Student: What surface does this minibinder cover on its target, a transglutaminase domain-containing protein?

The target sequence is: MIQTHRTPQQVQHFLDSLPYNWEKPKETLRSFRGVIATGTAHCLEAAITAAVILERRGYPPLLLSLESADKLDHVVYLFKHNGRWGTIARSREAGLHGRKPVFRTVRDLVLSYVEPYVDFTGRLTGYGVGNLYDLGNYDWRFSPRNVWKVEKYLLKMPHKTYHMSKRRYEQVLRRYKAFRGEDPAAPVNYYDSRPTWMGNPNIPSPPIPKKLFREIRSS

The starting binder is: MSIAEDLEEYMEYVEYTGDVDEFESMLEFTIAVLRKVPEKLSKRDLRRLQRRFRELAPVMLERIEDPEMRARTEEYAREAERLFEEVLRR

The predicted pose of the binder on its target:
């Protein structure tokens, strides 16, 4: 498995092939072993999986944590290729998928998530970079158990504050609301693909189970 | 990762990119910090941030082509400067 996925793009393609882990009925945080065994991944499980695979190719195990006003945070795998930053991601929202390594700074990359993060309740409020080497001897790679220390580490680590201007937020939110009014059956995704920096812009958001369609309703 | 460092990084980003939307975001963040949590900034930090702000704001205001946006953004810039001066006098 690890030997057949040599590049960030190959890892992104692999993760795109997995059914999304909606964490029903029970919350999970699987290591690479657990993801391979179950054949599903949510955003953090996918980021951990990318970290395990690409560590063998000399990439440090960096994670980017994106914080939202509604506490529906997102975690992606962060990498640098030829001096440029990119991400590998598995998300319920197409606009929150991976980014090609085209960004000169982490901040530039994070800003590409600002508009896609806006929905009825959410907007980006902060971000932080974690390094899983900080967990020392803790087995986040191959543990047969949920690796909850990874989540605890990400919650405790420093985050930088991001503030979206009121004018820009209201403008983006109006576009989002108009999109939702035009096609109430569409996936919760008004965001147009950006072929120049998106990892795989043609991969749709995973279908949202009827019971789990909650990110729009209230909070 | 202090609020002062966050603000300074924001100013540096705006300076290098010339992004007027991010300048507007930076102004709102600066005003919010100075109004709500000024005690998280030392006087040394306040003077450094104010100096950088005074250098940056005129350049960025000239980049705004829309007259309504420029007028609104100028009001925010004046308020930020007023707040810097007010907090430094305390």
């Amino acid at each position: 498995m690890i030997q057949t996925h040599r590049t960030p793009q190959q890892v992104q393609h692999f993760l795109d092939s997995l059914p999304y882990n909606w964490e029903k009925p029970k919350e999970t945080l699987r290591s690479f072993r657990g993801v391979i065994a179950t054949g599903t991944a949510h955003c953090l499980e996918a980021a951990i999986t990318a970290a395990v695979i690409l560590e063998r190719r000399g990439y440090p195990p960096l994670l980017l944590s994106l914080e939202s006003a509604d506490k529906l945070d997102h975690v992606v795998y962060l990498f640098k290729h030829n001096g440029r930053w990119g991400t590998i991601a598995r998300s319920r929202e197409a606009g929150l998928h991976g980014r090609k390594p085209v960004f000169r700074t982490v901040r530039d990359l994070v800003l590409s998530y600002v508009e896609p993060y806006v929905d009825f309740t959410g907007r980006l409020t902060g971000y932080g970079v974690g390094n899983l080497y900080d967990l020392g001897n803790y087995d986040w790679r191959f543990s047969p158990r949920n690796v909850w220390k990874v989540e605890k580490y990400l919650l405790k680590m420093p985050h930088k504050t991001y503030h979206m201007s009121k004018r820009r937020y209201e403008q983006v939110l109006r576009r989002y609301k108009a999109f939702r009014g035009e096609d109430p059956a569409a996936p919760v995704n008004y965001y147009d693909s950006r072929p120049t920096w998106m990892g795989n812009p043609n991969i749709p958001s995973p279908p949202i189970p009827k019971k789990l369609f909650r990110e729009i309703r209230s909070s | 990762m202090s609020i002062a460092e966050d603000l300074e990084e924001y100013m540096e980003y705006v300076e290098y990119t010339g992004d007027v939307d991010e300048f507007e975001s930076m102004l709102e963040f600066t005003i919010a910090v100075l109004r709500k949590v000024p005690e998280k900034l030392s006087k040394r930090d306040l003077r450094r941030l104010q100096r950088r702000f005074r250098e940056l704001a005129p350049v960025m205001l000239e980049r705004i082509e829309d007259p309504e946006m420029r007028a609104r953004t100028e009001e925010y810039a004046r308020e930020a400067e007023r707040l810097f001066e007010e907090v430094l006098r305390r």

Tutor: It covers a target helix carrying Arg107, Asp108 and Leu111, a loop from Lys160 to Ser165, and the following helix with Arg167 and Arg168. The binder meets this largely positive patch with its first two helices. All structures and binding effects here are computed, and would need experiments to confirm them.

Student: The binder's Phe29, in helix 2, rests against target Thr161 and His163. Does binding survive Phe29Asp intact?

Tutor: No, it is predicted to weaken sharply, and no reliable bound arrangement emerges. A short, charged side chain probably cannot replace a broad ring lying on the loop.

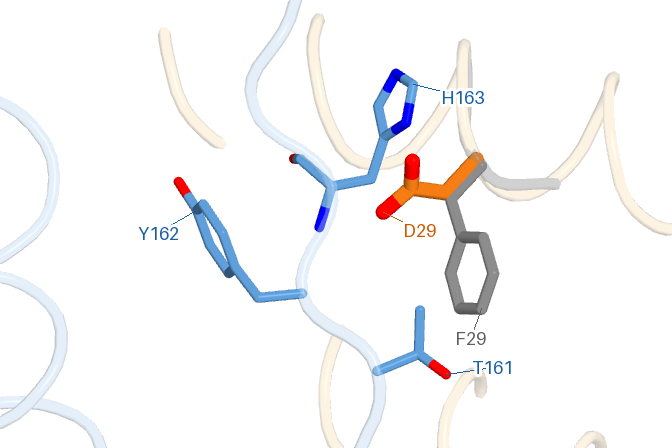
Phe29Asp is overlaid on the earlier pose near target Thr161 and His163, with the old side chain gray, the new one orange and target residues blue. Here and below, any dashes link polar atoms that lie close in one sampled model; the text goes by what most predictions agree on, which may be fewer bonds.

Student: The binder's Glu28, in helix 2, touches target His163 and Ser165, and hydrogen-bonds to His163 and the Lys166 backbone. Does Glu28Ser weaken binding?

Tutor: Yes, predicted binding falls steeply, and the binder's placement becomes uncertain. Serine can form hydrogen bonds, but is likely too short to reach these partners.

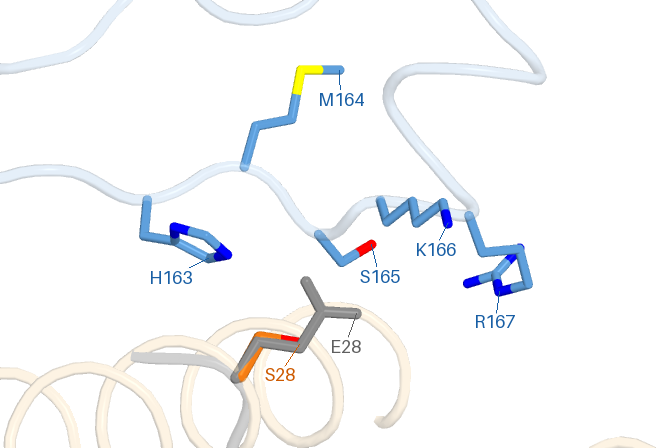
Glu28Ser is overlaid on the earlier pose beside target His163, Ser165 and Lys166.

Student: In binder helix 1, Tyr13 lies against target Arg107, Asp108 and Leu111, hydrogen-bonding to Asp108. Would switching to Tyr13Met improve our hit?

Tutor: No, it's a predicted setback, with no dependable complex to inspect. Methionine is hydrophobic but lacks both the ring and the hydroxyl, and either loss could matter.

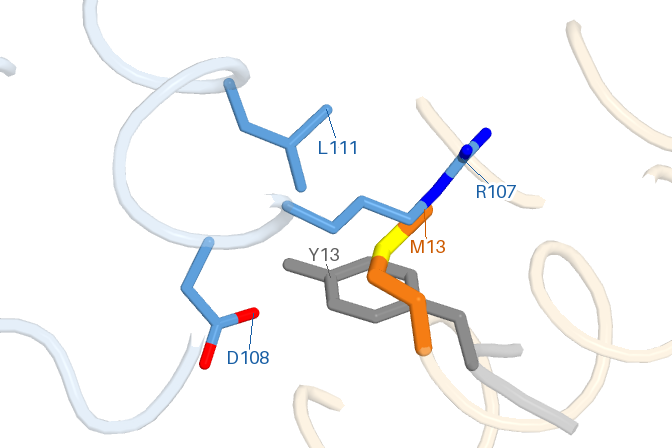
Tyr13Met is shown with target Arg107, Asp108 and Leu111.

Student: Ser25, in binder helix 2, hydrogen-bonds to the target backbone at His163 and Ser165. Ser25Asn: good idea or bad idea for binding?

Tutor: Bad idea; modelled binding drops a long way, and the docking is unresolved. Serine sits close to the target's main chain, where a larger amide may not fit.

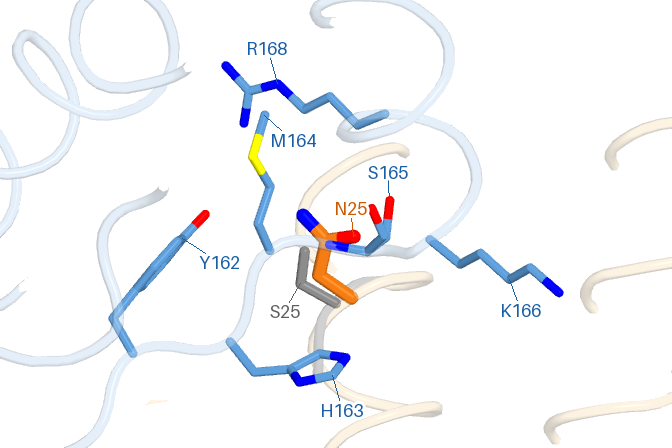
Ser25Asn is superimposed on the earlier pose near target His163, Met164 and Ser165.

Student: Asp6, in binder helix 1, hydrogen-bonds to the backbone of target Thr161. Does binding survive Asp6Lys intact?

Tutor: No, it is expected to weaken greatly, and the binder has no clear placement. Lysine cannot accept that hydrogen bond, and its positive charge may also repel target Lys160.

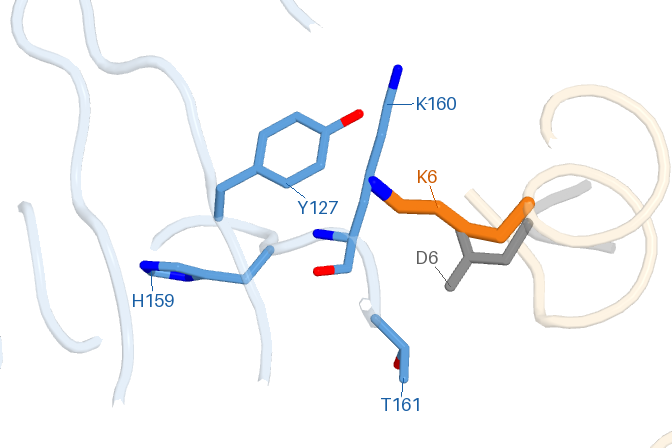
Asp6Lys is overlaid on the earlier pose beside target Tyr127, Lys160 and Thr161.

Student: Glu22, in binder helix 2, touches target Leu111 and Tyr162, hydrogen-bonds to Tyr162 and forms a salt bridge with Arg168. Does Glu22His weaken binding?

Tutor: Yes, in the prediction it does, leaving the new contacts uncertain. Histidine is mostly neutral, so it presumably gives up the charge pairing. The starting binder remains the best design so far.

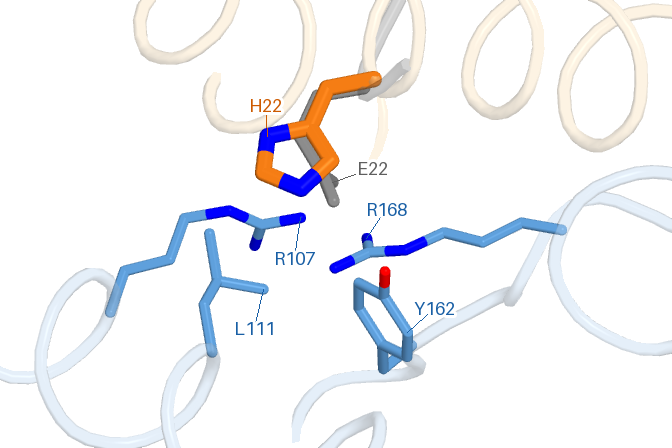
Glu22His is superimposed on the earlier pose among target Arg107, Leu111, Tyr162 and Arg168.

Student: Tyr10, in binder helix 1, leans on target Arg107 and Tyr162 and hydrogen-bonds to the His163 backbone. Would swapping the best design so far for the Tyr10Ile variant improve our hit?

Tutor: Yes, it's a predicted improvement, and the mutation is carried forward. Ile10 only grazes target Arg107, while binder Glu22 gains a salt bridge with that arginine. Removing the bulky ring may free Arg107 to reach the acid, so a residue with several contacts can still be in the way.

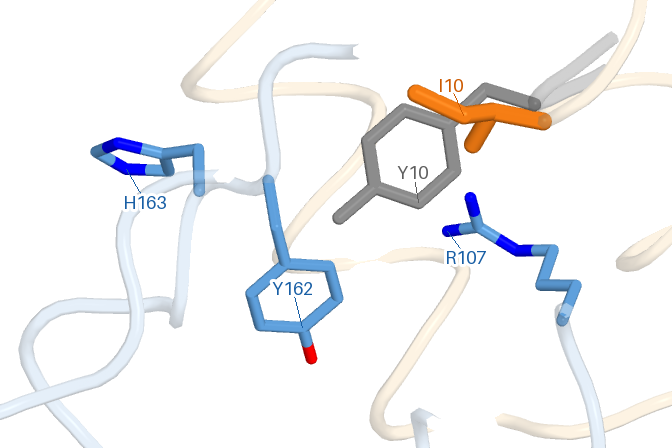
Tyr10Ile is shown with target Arg107, Tyr162 and His163.

Student: With Ile10 in place, binder Phe29 still covers target Thr161 and His163. Is Phe29Asn a good idea or a bad one?

Tutor: A bad one; computed binding drops heavily, without a trustworthy bound structure. Asparagine is neutral, so aspartate's charge seems insufficient to explain the earlier result. The missing ring is the likelier common cause.

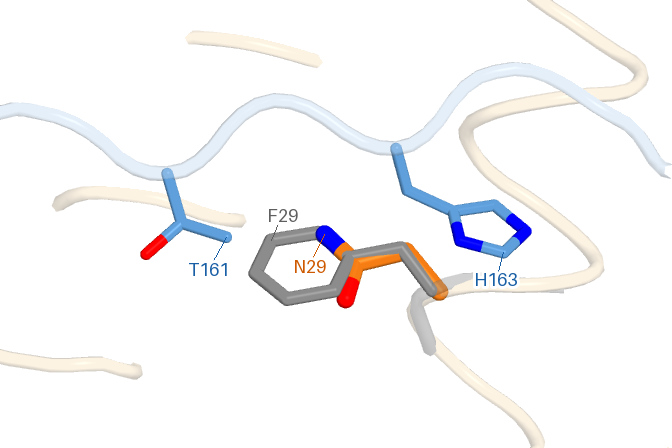
Phe29Asn appears beside target Thr161 and His163.

Student: And does binding survive Phe29Asp in this Ile10 design, replacing the same ring on target Thr161 and His163?

Tutor: No, predicted binding is again far weaker, with no settled placement. The gain at binder position 10 apparently cannot make up for the lost packing.

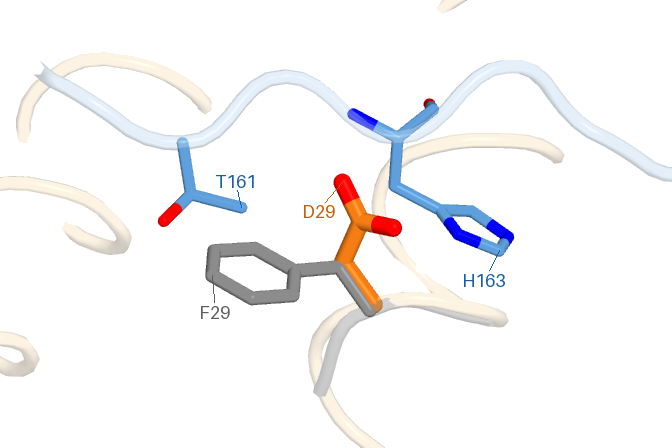
Phe29Asp is overlaid on the earlier pose with target Thr161 and His163.

Student: Binder Glu28 still touches target His163 and Ser165, with hydrogen bonds to His163 and the Lys166 backbone. Does Glu28Tyr weaken binding?

Tutor: Yes, it is predicted to. Tyr28 keeps only the packing against His163. Elsewhere, binder Glu9 leaves target Lys160 for Thr105, binder Asp6 pairs with Lys160, and binder Ile10 replaces Tyr13 against target Arg107. Together with the serine result, this suggests that glutamate's reach and hydrogen bonding both matter.

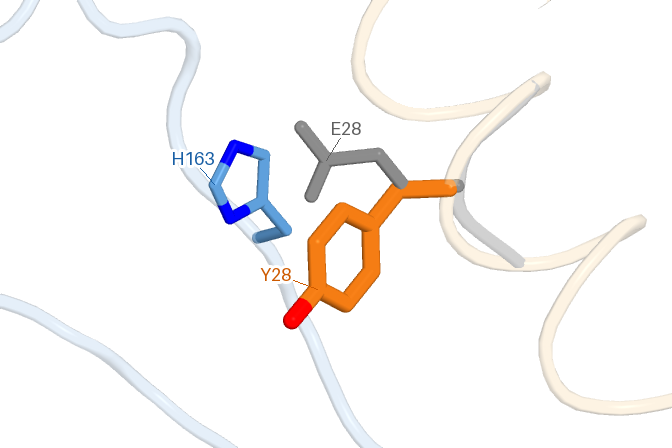
Glu28Tyr is shown by target His163, with the old binder overlaid on the new pose.

Student: Binder Ser25 still bonds to the backbone of target His163 and Ser165. Would moving to Ser25Asp improve our hit?

Tutor: No, it's a large computed setback, and no convincing complex emerges. An acid might seem suited to a positive surface, but this position faces backbone, where extra bulk and a partly buried charge are probably costly.

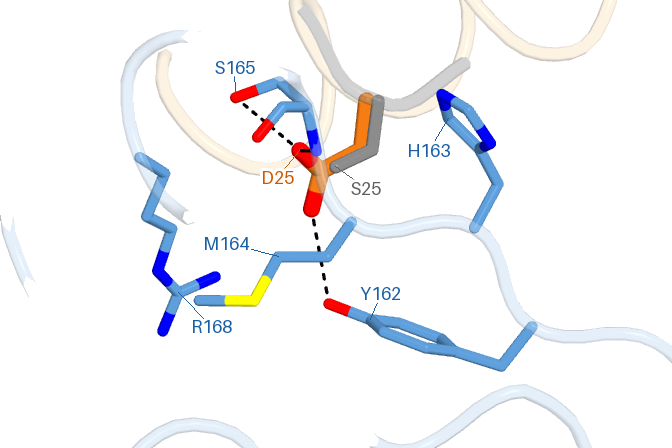
Ser25Asp appears with target His163, Ser165 and Arg168.

Student: Tyr16, in binder helix 1, has no consistent contact with the target. Tyr16Arg: good idea or bad idea?

Tutor: Good idea; predicted affinity rises, and Arg16 joins Ile10 in the best design so far. It forms a salt bridge with target Asp108 and lies against Arg104 despite their like charges. Binder Ile10 now rests on target Arg107. Meanwhile, binder Tyr13 loses its Arg107 contact and Asp108 hydrogen bond, and binder Glu9 stops packing against target Lys160. The new charge pair plausibly outweighs those losses.

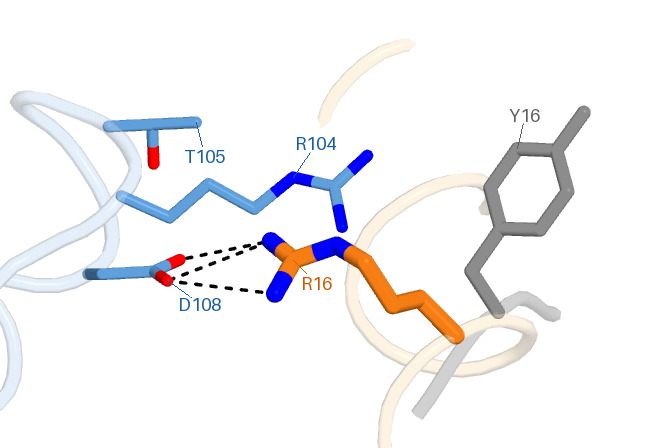
Tyr16Arg is shown with target Arg104, Thr105 and Asp108.

Student: In this design, binder Ser25 hydrogen-bonds to the backbone of target Ser165. Does binding survive Ser25Leu intact?

Tutor: No, modelled binding weakens severely, and the interface can't be placed with confidence. Leucine is larger and has no hydroxyl. An amide, an acid and a hydrocarbon all fare poorly here, which points to a tight space suited to serine.

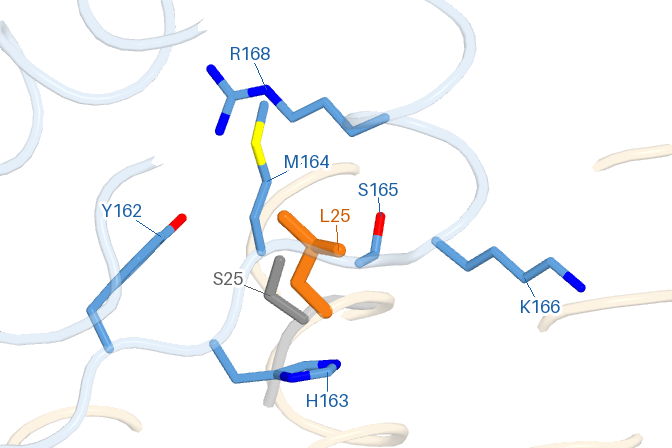
Ser25Leu is superimposed on the earlier pose near target His163, Met164 and Ser165.

Student: Returning to the binder's ring on target Thr161 and His163, does Phe29Tyr weaken binding?

Tutor: No, predicted binding looks about the same, and Phe29 stays. Tyr29 keeps the His163 contact, though not the one with Thr161, and Arg72 in binder helix 4 now touches target Arg167. An aromatic ring against His163 seems to be the important feature.

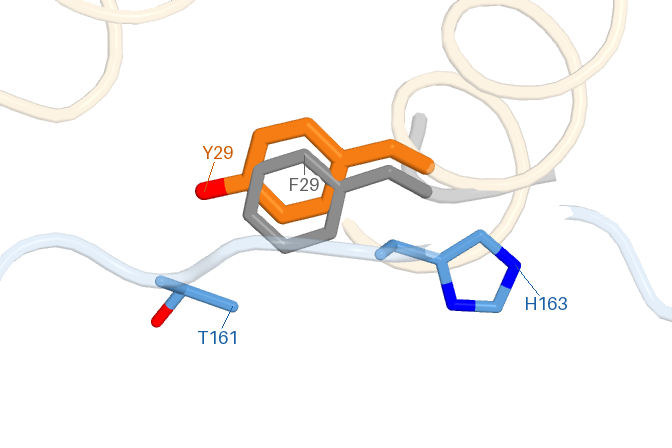
Phe29Tyr appears beside target Thr161 and His163.

Student: Asp21, in binder helix 2, forms a salt bridge with target Arg167 and touches Arg168. Would swapping the best design so far for the Asp21Glu variant improve our hit?

Tutor: No, it's a predicted setback. Glu21 keeps both interactions, so the contacts don't explain the loss.

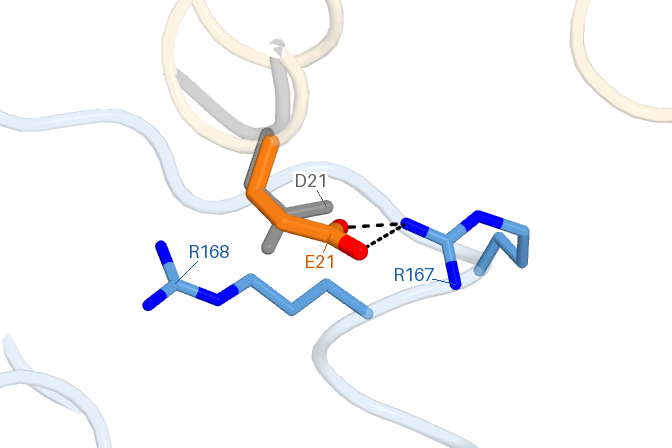
Asp21Glu is shown with target Arg167 and Arg168.

Student: Binder Ile10 rests against target Arg107. Ile10Ala: good idea or bad idea for binding?

Tutor: Good idea; computed affinity rises, and Ala10 is kept. It hardly brushes Arg107, but binder Met1 gains contact with target Pro158, and binder Asp6 regains its hydrogen bond to the target's Thr161 backbone. The trend from tyrosine to isoleucine to alanine suggests that less bulk here lets neighboring residues settle better.

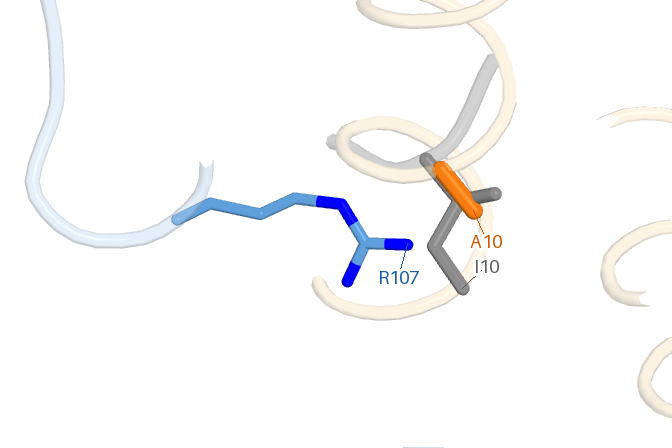
Ile10Ala appears beside target Arg107.

Student: Binder Asp21 pairs with target Arg167 and touches Arg168, but also sits near the target's negative Glu115. Does binding survive Asp21Ile intact?

Tutor: No, it weakens in the prediction, so Asp21 stays. Ile21 still touches Arg168 but loses the salt bridge. Binder Glu24 also stops packing against target Arg167, and binder Ser25 loses its bond to the target's His163 backbone. These losses probably outweigh any relief from repulsion. Since glutamate also falls short, aspartate's length may matter as well as its charge.

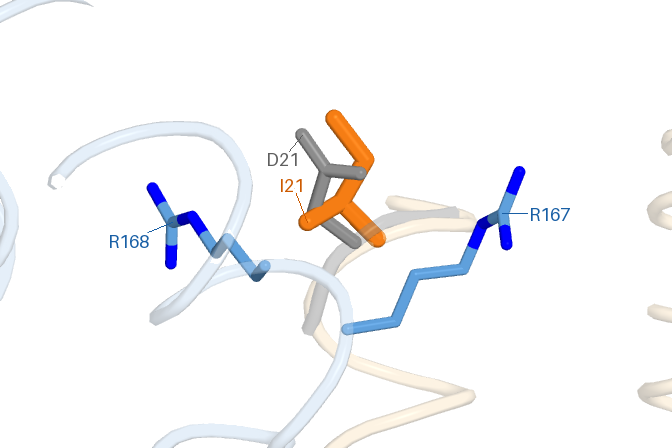
Asp21Ile is shown with target Arg167 and Arg168.

Student: Which design is best overall?

Tutor: The one carrying Tyr10Ala+Tyr16Arg, which is predicted to bind far better than the start and has a confidently modelled interface.

Its sequence is: MSIAEDLEEAMEYVERTGDVDEFESMLEFTIAVLRKVPEKLSKRDLRRLQRRFRELAPVMLERIEDPEMRARTEEYAREAERLFEEVLRR

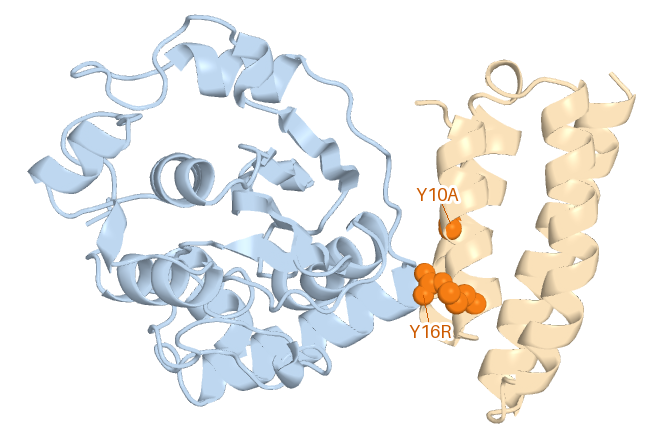
The whole complex shows the target in pale blue and the binder in pale orange, with the Tyr10Ala+Tyr16Arg side chains as orange spheres.

Student: So what does this target want from a binder?

Tutor: The predictions favor a close fit along the target loop, where mutations cause the largest losses. On the binder, that means Asp6 bonding to the target's Thr161 backbone, a small Ser25 bonding to the His163 and Ser165 backbone, a long Glu28 reaching His163 and the Lys166 backbone, and phenylalanine or tyrosine at position 29 against His163.

Around that loop, they favor matched charges: binder Asp21 with target Arg167, binder Glu22 with target Arg107 and Arg168, and binder Arg16 with target Asp108. Binder Glu9 and Glu24 also pair with target Lys160 and Arg167, respectively, though no mutation tests them. Binder position 13 does better as tyrosine than methionine over target Leu111, and position 10 does best with the smallest residue tried, alanine.

In the binder, the predictions argue against bulk at positions 10 and 25, small polar residues at 29, a positive charge at 6, and removing the acids at 21, 22 or 28. Even lengthening the acid at 21 is expected to cost affinity.